The target is a phage tail protein from the Pseudomonas syringae group, possibly a single domain of it: MTNEIVKTETLPSIVELQYEVALQAPDVRAALFDCEGAQARRDSISRKLCSGSTAVTVRDLERWEKALSDAKKVLMQISPILERHPICASVVAHS

The starting binder is a nanobody: QVQLQESGGGLVQAGGSLRLSCKASGITFSKAILTWYRQAPGKERELVALILSRGFSDTVDSVKGRFTISRDNVQNTVYLEMNNLKPEDTAVYYCNAEDVRLDADYWGQGTQVTVSS

Folding the sequences together gives this model.
Amino acid sequence: MTNEIVKTETLPSIVELQYEVALQAPDVRAALFDCEGAQARRDSISRKLCSGSTAVTVRDLERWEKALSDAKKVLMQISPILERHPICASVVAHS
Amino acid sequence: QVQLQESGGGLVQAGGSLRLSCKASGITFSKAILTWYRQAPGKERELVALILSRGFSDTVDSVKGRFTISRDNVQNTVYLEMNNLKPEDTAVYYCNAEDVRLDADYWGQGTQVTVSS
């Protein structure tokens, strides 16, 4: 009796296919880039503040957090299916 | 090698206008996050404006409505249009670009803006 590998477990669901298609859309790619870039800037400033740098300020951090928040809103308006993307996988503020 | 080169500074009367330019090379400009900072004598360097790759932009409250940041990805240039200039806008203005993949930022040498009363 020969056991064959069942490939249905490796096949993407319709939801996974829709997610992968959304990732390829030019508008989504651009919005994701802005999210990732704003997050990288926010994180870089945070590290500099924690190390005692005087080249950056808390107001710089706050401005970049606003930019990141706005970039995430644009991404969600364009492609809500990307809510589960790691850039969006943070605890949403309550009320 | 990454290079940022600011231009367009100078002496201007209060109420006047200037347009600063920053031409970038050695980076993937269309994917760069671009920022203008300024530093007045005796003060800390402060953020003035930022622009993301999709063109989302923001300016700090003190210059809101007077300054506009924009980018030209064909010319690899970021602009700061400054209108209704005030003496407190007097500073050296710096262009900053971040390469997301390298977690590194780059600075231009700065351009002087002087606003006389």

The site is mostly helical. It combines the target's aromatic Phe33 and Trp64 and small residues such as Ala30, Gly37 and Ala67 with charged ones, including Asp34, Arg41, Lys66 and Asp70. Numbering runs sequentially along each chain, without an antibody scheme. All structures and binding outcomes here come from computation, and none has been measured.

Does R101S improve the fit to the target? Yes, predicted binding improves greatly, and this mutant becomes the current lead. Neither arginine nor serine makes a steady contact from this CDR3 position. Elsewhere, the binder's Gly55 gains a backbone hydrogen bond to the target's Asp34 and its Phe56 reaches Ala71, while its Asn96 loses a hydrogen bond to Arg41. The benefit may be indirect, as no local contact explains it.

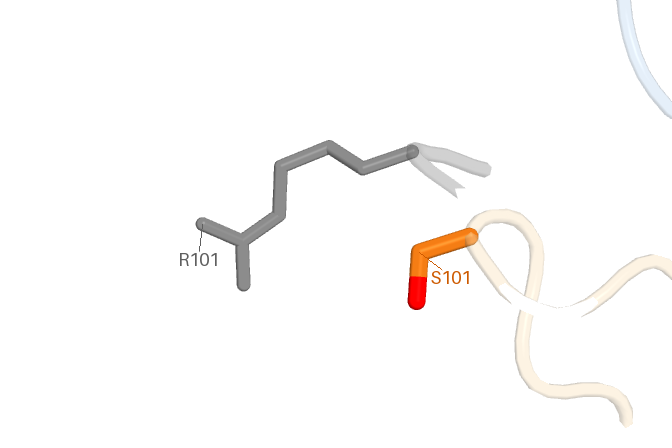
R101S, with no target residue near enough to draw; close-ups show old side chains in gray, new ones in orange and target residues in blue. The close-ups each come from a single predicted structure, whose polar contacts are dashed; only those that persist from model to model count as bonds in the text.

Does L102I bind more tightly or more loosely than the current lead? Neither; it is predicted to bind about as well, and the lead stays. This CDR3 position has no lasting target contact with either isomer, so moving the side chain's branch probably matters little.

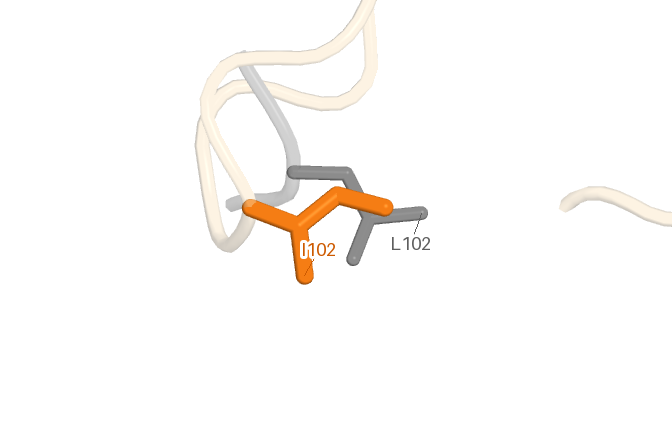
L102I, with no target residue close enough to show.

Does binding drop with K31G/R54S? Yes, in the model it drops. In CDR1, Lys31 has no steady contact, and glycine only grazes the target's Phe33. In CDR2, Arg54 lies against the target's Ala30, Phe33 and Asp34, whereas serine keeps just the backbone hydrogen bond to Asp34. Lost packing is a plausible cause, though the two mutations cannot be separated.

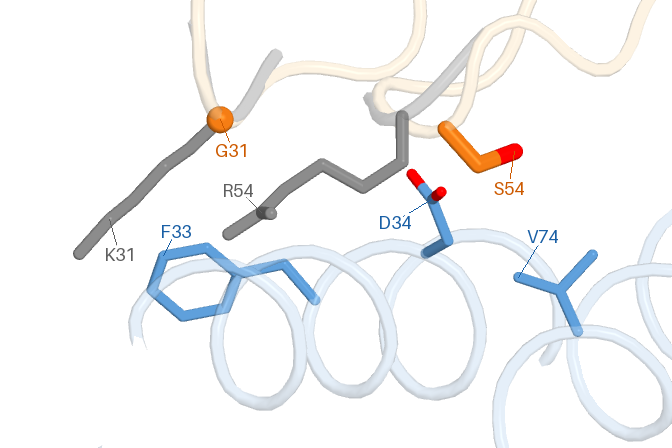
K31G/R54S near the target's Phe33, Asp34 and Val74, with the old binder laid onto the new pose.

Does F56Y make a better interface? No, computed binding worsens. The binder's Phe56, in CDR2, packs against the target's Asp34, Asp70, Ala71 and Val74, with a backbone hydrogen bond to Asp34. Tyrosine instead rests on Ala67 and Asp70 and hydrogen-bonds to Asp70. In this setting, the new bond apparently fails to repay the lost contacts.

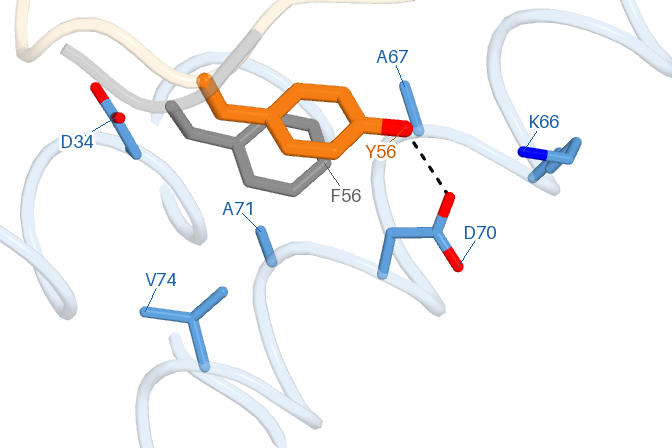
F56Y among the target's Asp34, Lys66, Ala67, Asp70, Ala71 and Val74.

Is F56M a tighter or a looser binder? Much looser, by prediction. Methionine touches the target's Ala67, Asp70 and Ala71 but gives up Asp34 and Val74, and the binder's Gly55 also loses its bond to Asp34. A flexible chain may brace this loop less well than a flat ring.

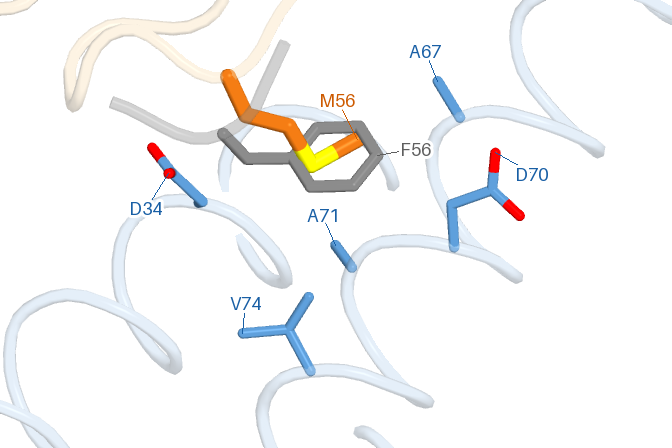
F56M beside the target's Asp34, Ala67, Asp70, Ala71 and Val74.

Does binding fall with L52F? Yes, it is expected to fall steeply. The binder's Leu52, in CDR2, nestles against the target's Asp34 and Trp64. With phenylalanine, the binder cannot be placed reliably, so its contacts are unknown. The ring may be too bulky for this space.

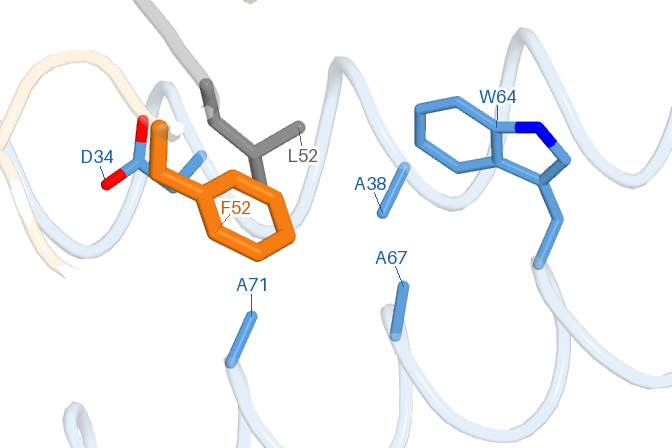
L52F with the target's Asp34, Ala38, Trp64, Ala67 and Ala71.

Does R54K suit the target better? Yes, predicted binding improves, and this mutant takes over as the current lead, keeping Ser101. Like arginine, lysine packs against the target's Ala30, Phe33 and Asp34 and makes the backbone hydrogen bond to Asp34. Both are long and positive, and the unchanged contacts leave lysine's advantage unexplained.

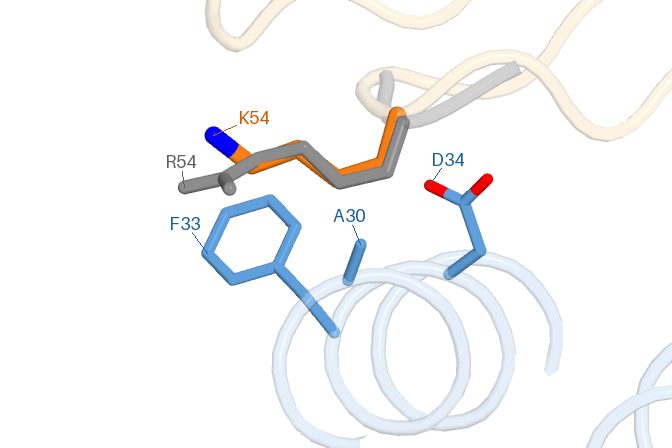
R54K next to the target's Ala30, Phe33 and Asp34.

Does T35H tighten or loosen binding? The model has it loosening sharply. The binder's Thr35, at the end of CDR1, just brushes the target's Trp64, and the histidine mutant has no dependable pose. A lightly touching residue may still have little room to grow.

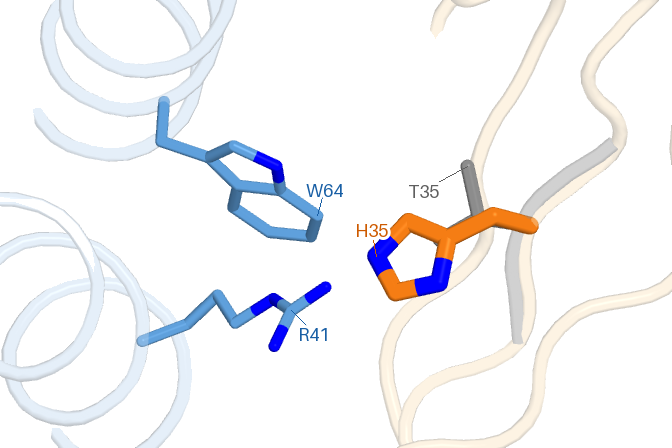
T35H laid onto the earlier pose, near the target's Arg41 and Trp64.

Does L52N weaken binding? Yes, predicted binding declines sharply. Asparagine is close to leucine in size but polar, and the leucine's packing against the target's Asp34 and Trp64 gives way to an uncertain pose. Taken with L52F, this suggests that both shape and nonpolar character matter here.

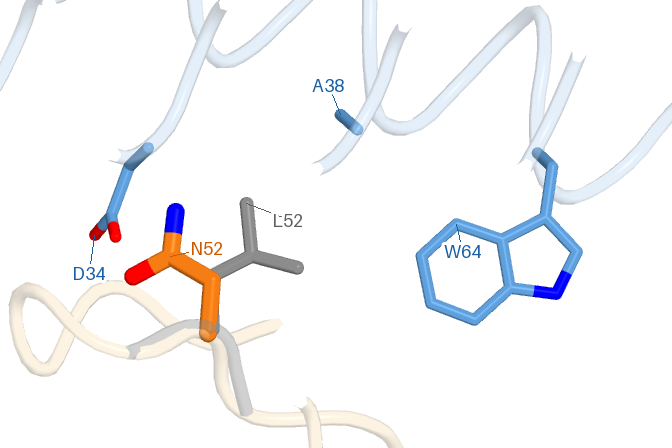
L52N placed on the earlier pose, with the target's Asp34, Ala38 and Trp64.

Does L52K/N96H improve the fit? No, computed binding is far worse, and no trustworthy pose emerges. One mutation puts a charge where leucine meets the target's Trp64. The other enlarges a CDR3 residue that only skims the target's Arg41. The earlier Leu52 mutants cast suspicion on the lysine, but the histidine may contribute.

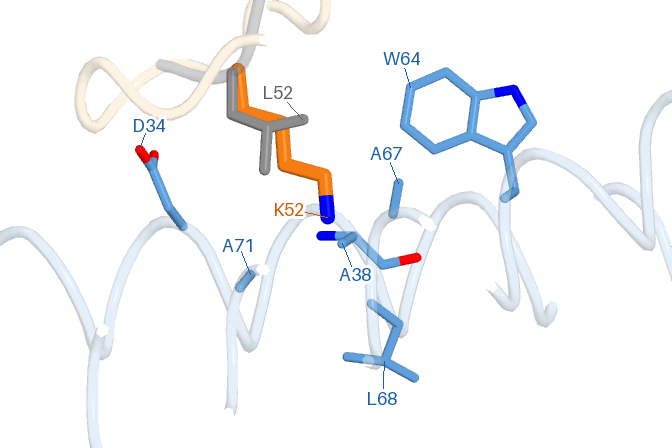
L52K overlaid on the earlier pose, among the target's Asp34, Ala38, Trp64, Ala67, Leu68 and Ala71.

Does L50P hold the target more tightly or more loosely? Far more loosely, according to the prediction. The binder's Leu50, at the start of CDR2, covers the target's Trp64 and Ala67, while the proline mutant's placement is unreliable. Proline has less reach and lacks a backbone NH, so it could disturb both the packing and the strand.

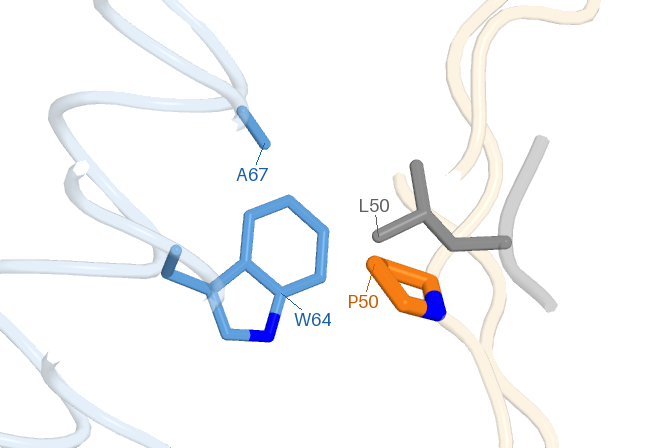
L50P beside the target's Trp64 and Ala67.

Does binding drop with K54T? Yes, modelled binding drops heavily, leaving no convincing pose. A short, branched threonine probably cannot replace the binder's lysine along the target's Ala30, Phe33 and Asp34. Arginine, lysine and serine at this position are also consistent with a preference for length.

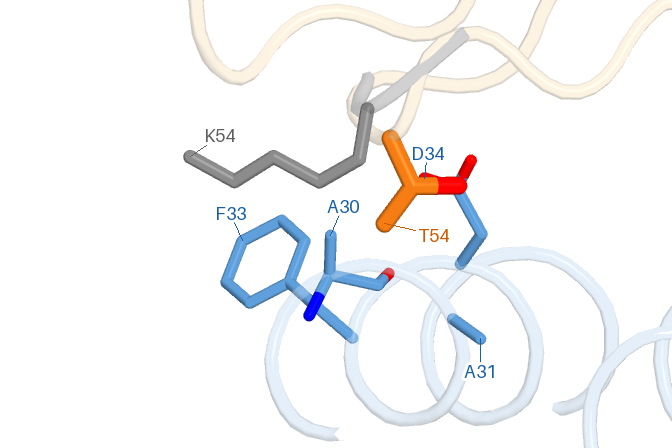
K54T laid onto the earlier pose, by the target's Ala30, Ala31, Phe33 and Asp34.

Does D103L/D105E complement the target better? No, predicted binding worsens greatly. In CDR3, Asp103 hydrogen-bonds to the target's Ser44 and forms a salt bridge with Arg47, and leucine does neither. Glutamate preserves Asp105's salt bridge to the target's Arg41. The lost polar contacts may be the cost, but CDR2 packing also changes, and neither mutation is tested alone.

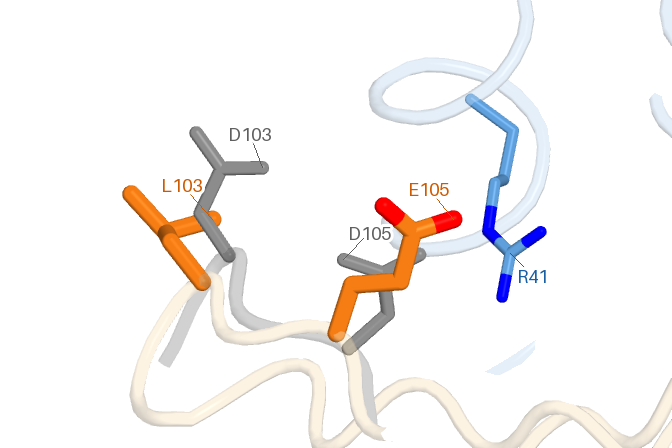
D103L/D105E with the target's Arg41, the old binder laid onto the new pose.

Is L50V tighter or looser than the current lead? It is predicted to be much looser. The shorter valine still touches the target's Trp64 but misses Ala67, and the binder's Asp58 loses its salt bridge to the target's Lys66. Being nonpolar seems insufficient without leucine's reach.

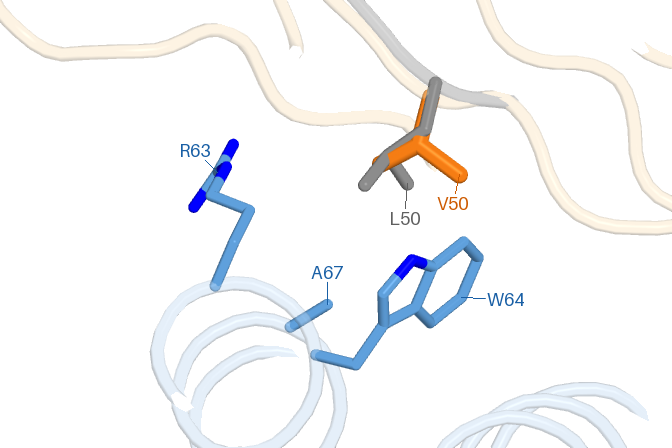
L50V near the target's Arg63, Trp64 and Ala67.

Does binding drop with K31V/F56Y? No, predicted binding climbs, making this mutant the current lead. Where Lys31 has no steady contact, valine offers a nonpolar surface to the target's Ala30 and Phe33. Tyr56 trades phenylalanine's contacts with the target's Asp34, Ala71 and Val74 for Lys66 and Ala67, keeps Asp70, and hydrogen-bonds to Lys66. The pose shifts, moving the binder's Leu52 from Trp64 to Ala67.

F56Y alone fared worse, which makes valine a tempting explanation. However, that mutant still had Arg54, and K31V is never tested alone, so the gain belongs to the pair.

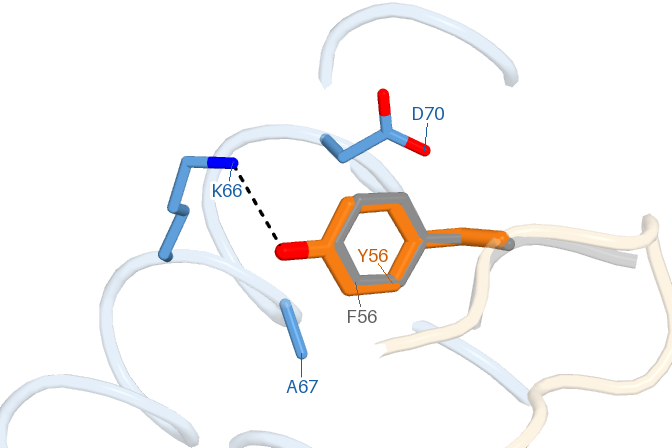
F56Y with the target's Lys66, Ala67 and Asp70, the old binder laid onto the new pose.

Does Y56L/D105S improve the interface? No, computed binding is much worse. Leu56 touches the target's Asp70 and Val74 but loses tyrosine's hold on Lys66 and Ala67. Ser105 merely grazes the target's Arg41, where aspartate forms a salt bridge. Either loss could matter.

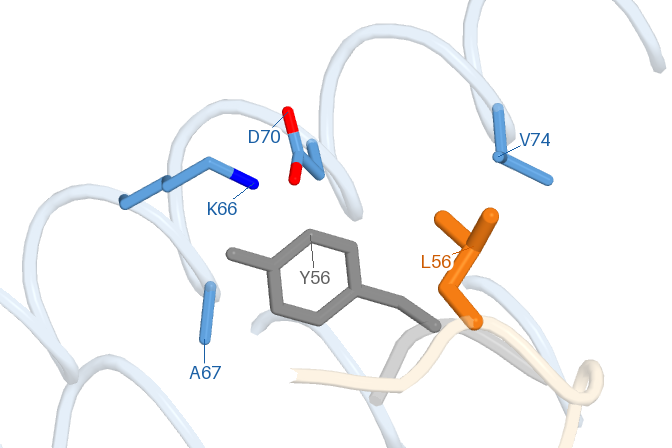
Y56L among the target's Lys66, Ala67, Asp70 and Val74.

The best design overall carries K31V/R54K/F56Y/R101S, has a confidently modelled interface and is predicted to bind far better than the start: QVQLQESGGGLVQAGGSLRLSCKASGITFSVAILTWYRQAPGKERELVALILSKGYSDTVDSVKGRFTISRDNVQNTVYLEMNNLKPEDTAVYYCNAEDVSLDADYWGQGTQVTVSS

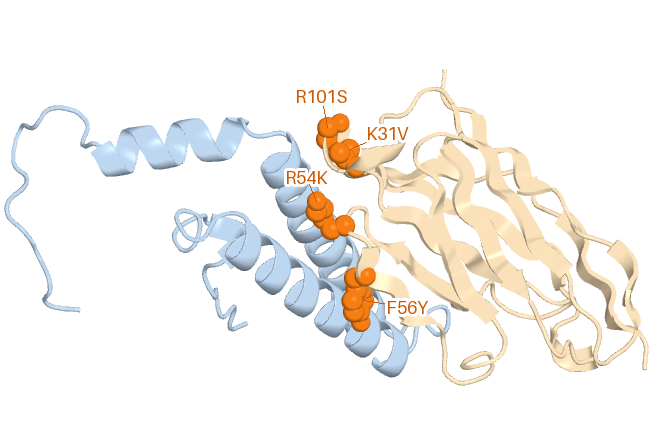
The final complex, with the target in pale blue, the binder in pale orange and side chains that differ from the start as orange spheres.

For this target, the predictions favor a closely fitted CDR2. Leucines at binder positions 50 and 52 cover the target's Trp64, Ala67 and Asp34. Position 54 prefers a long side chain, with lysine the best tried; in the final design it packs against Ala30, Ala31 and Val74 and forms a salt bridge with Asp27. The binder's Ser53 and the backbone of Lys54 hydrogen-bond to the target's Asp34. Position 56 does best with an aromatic ring, with tyrosine favored only in the company of Val31 and Lys54.

In CDR3, the predictions favor serine over arginine at 101, and the final design's Glu98 and Asp105 pair with the target's Arg41. They argue against shortening 50 or 54, placing bulky or polar residues at 52, and putting histidine at 35. Removing the acids at 103 or 105 also looks risky, though that evidence comes only from double mutants.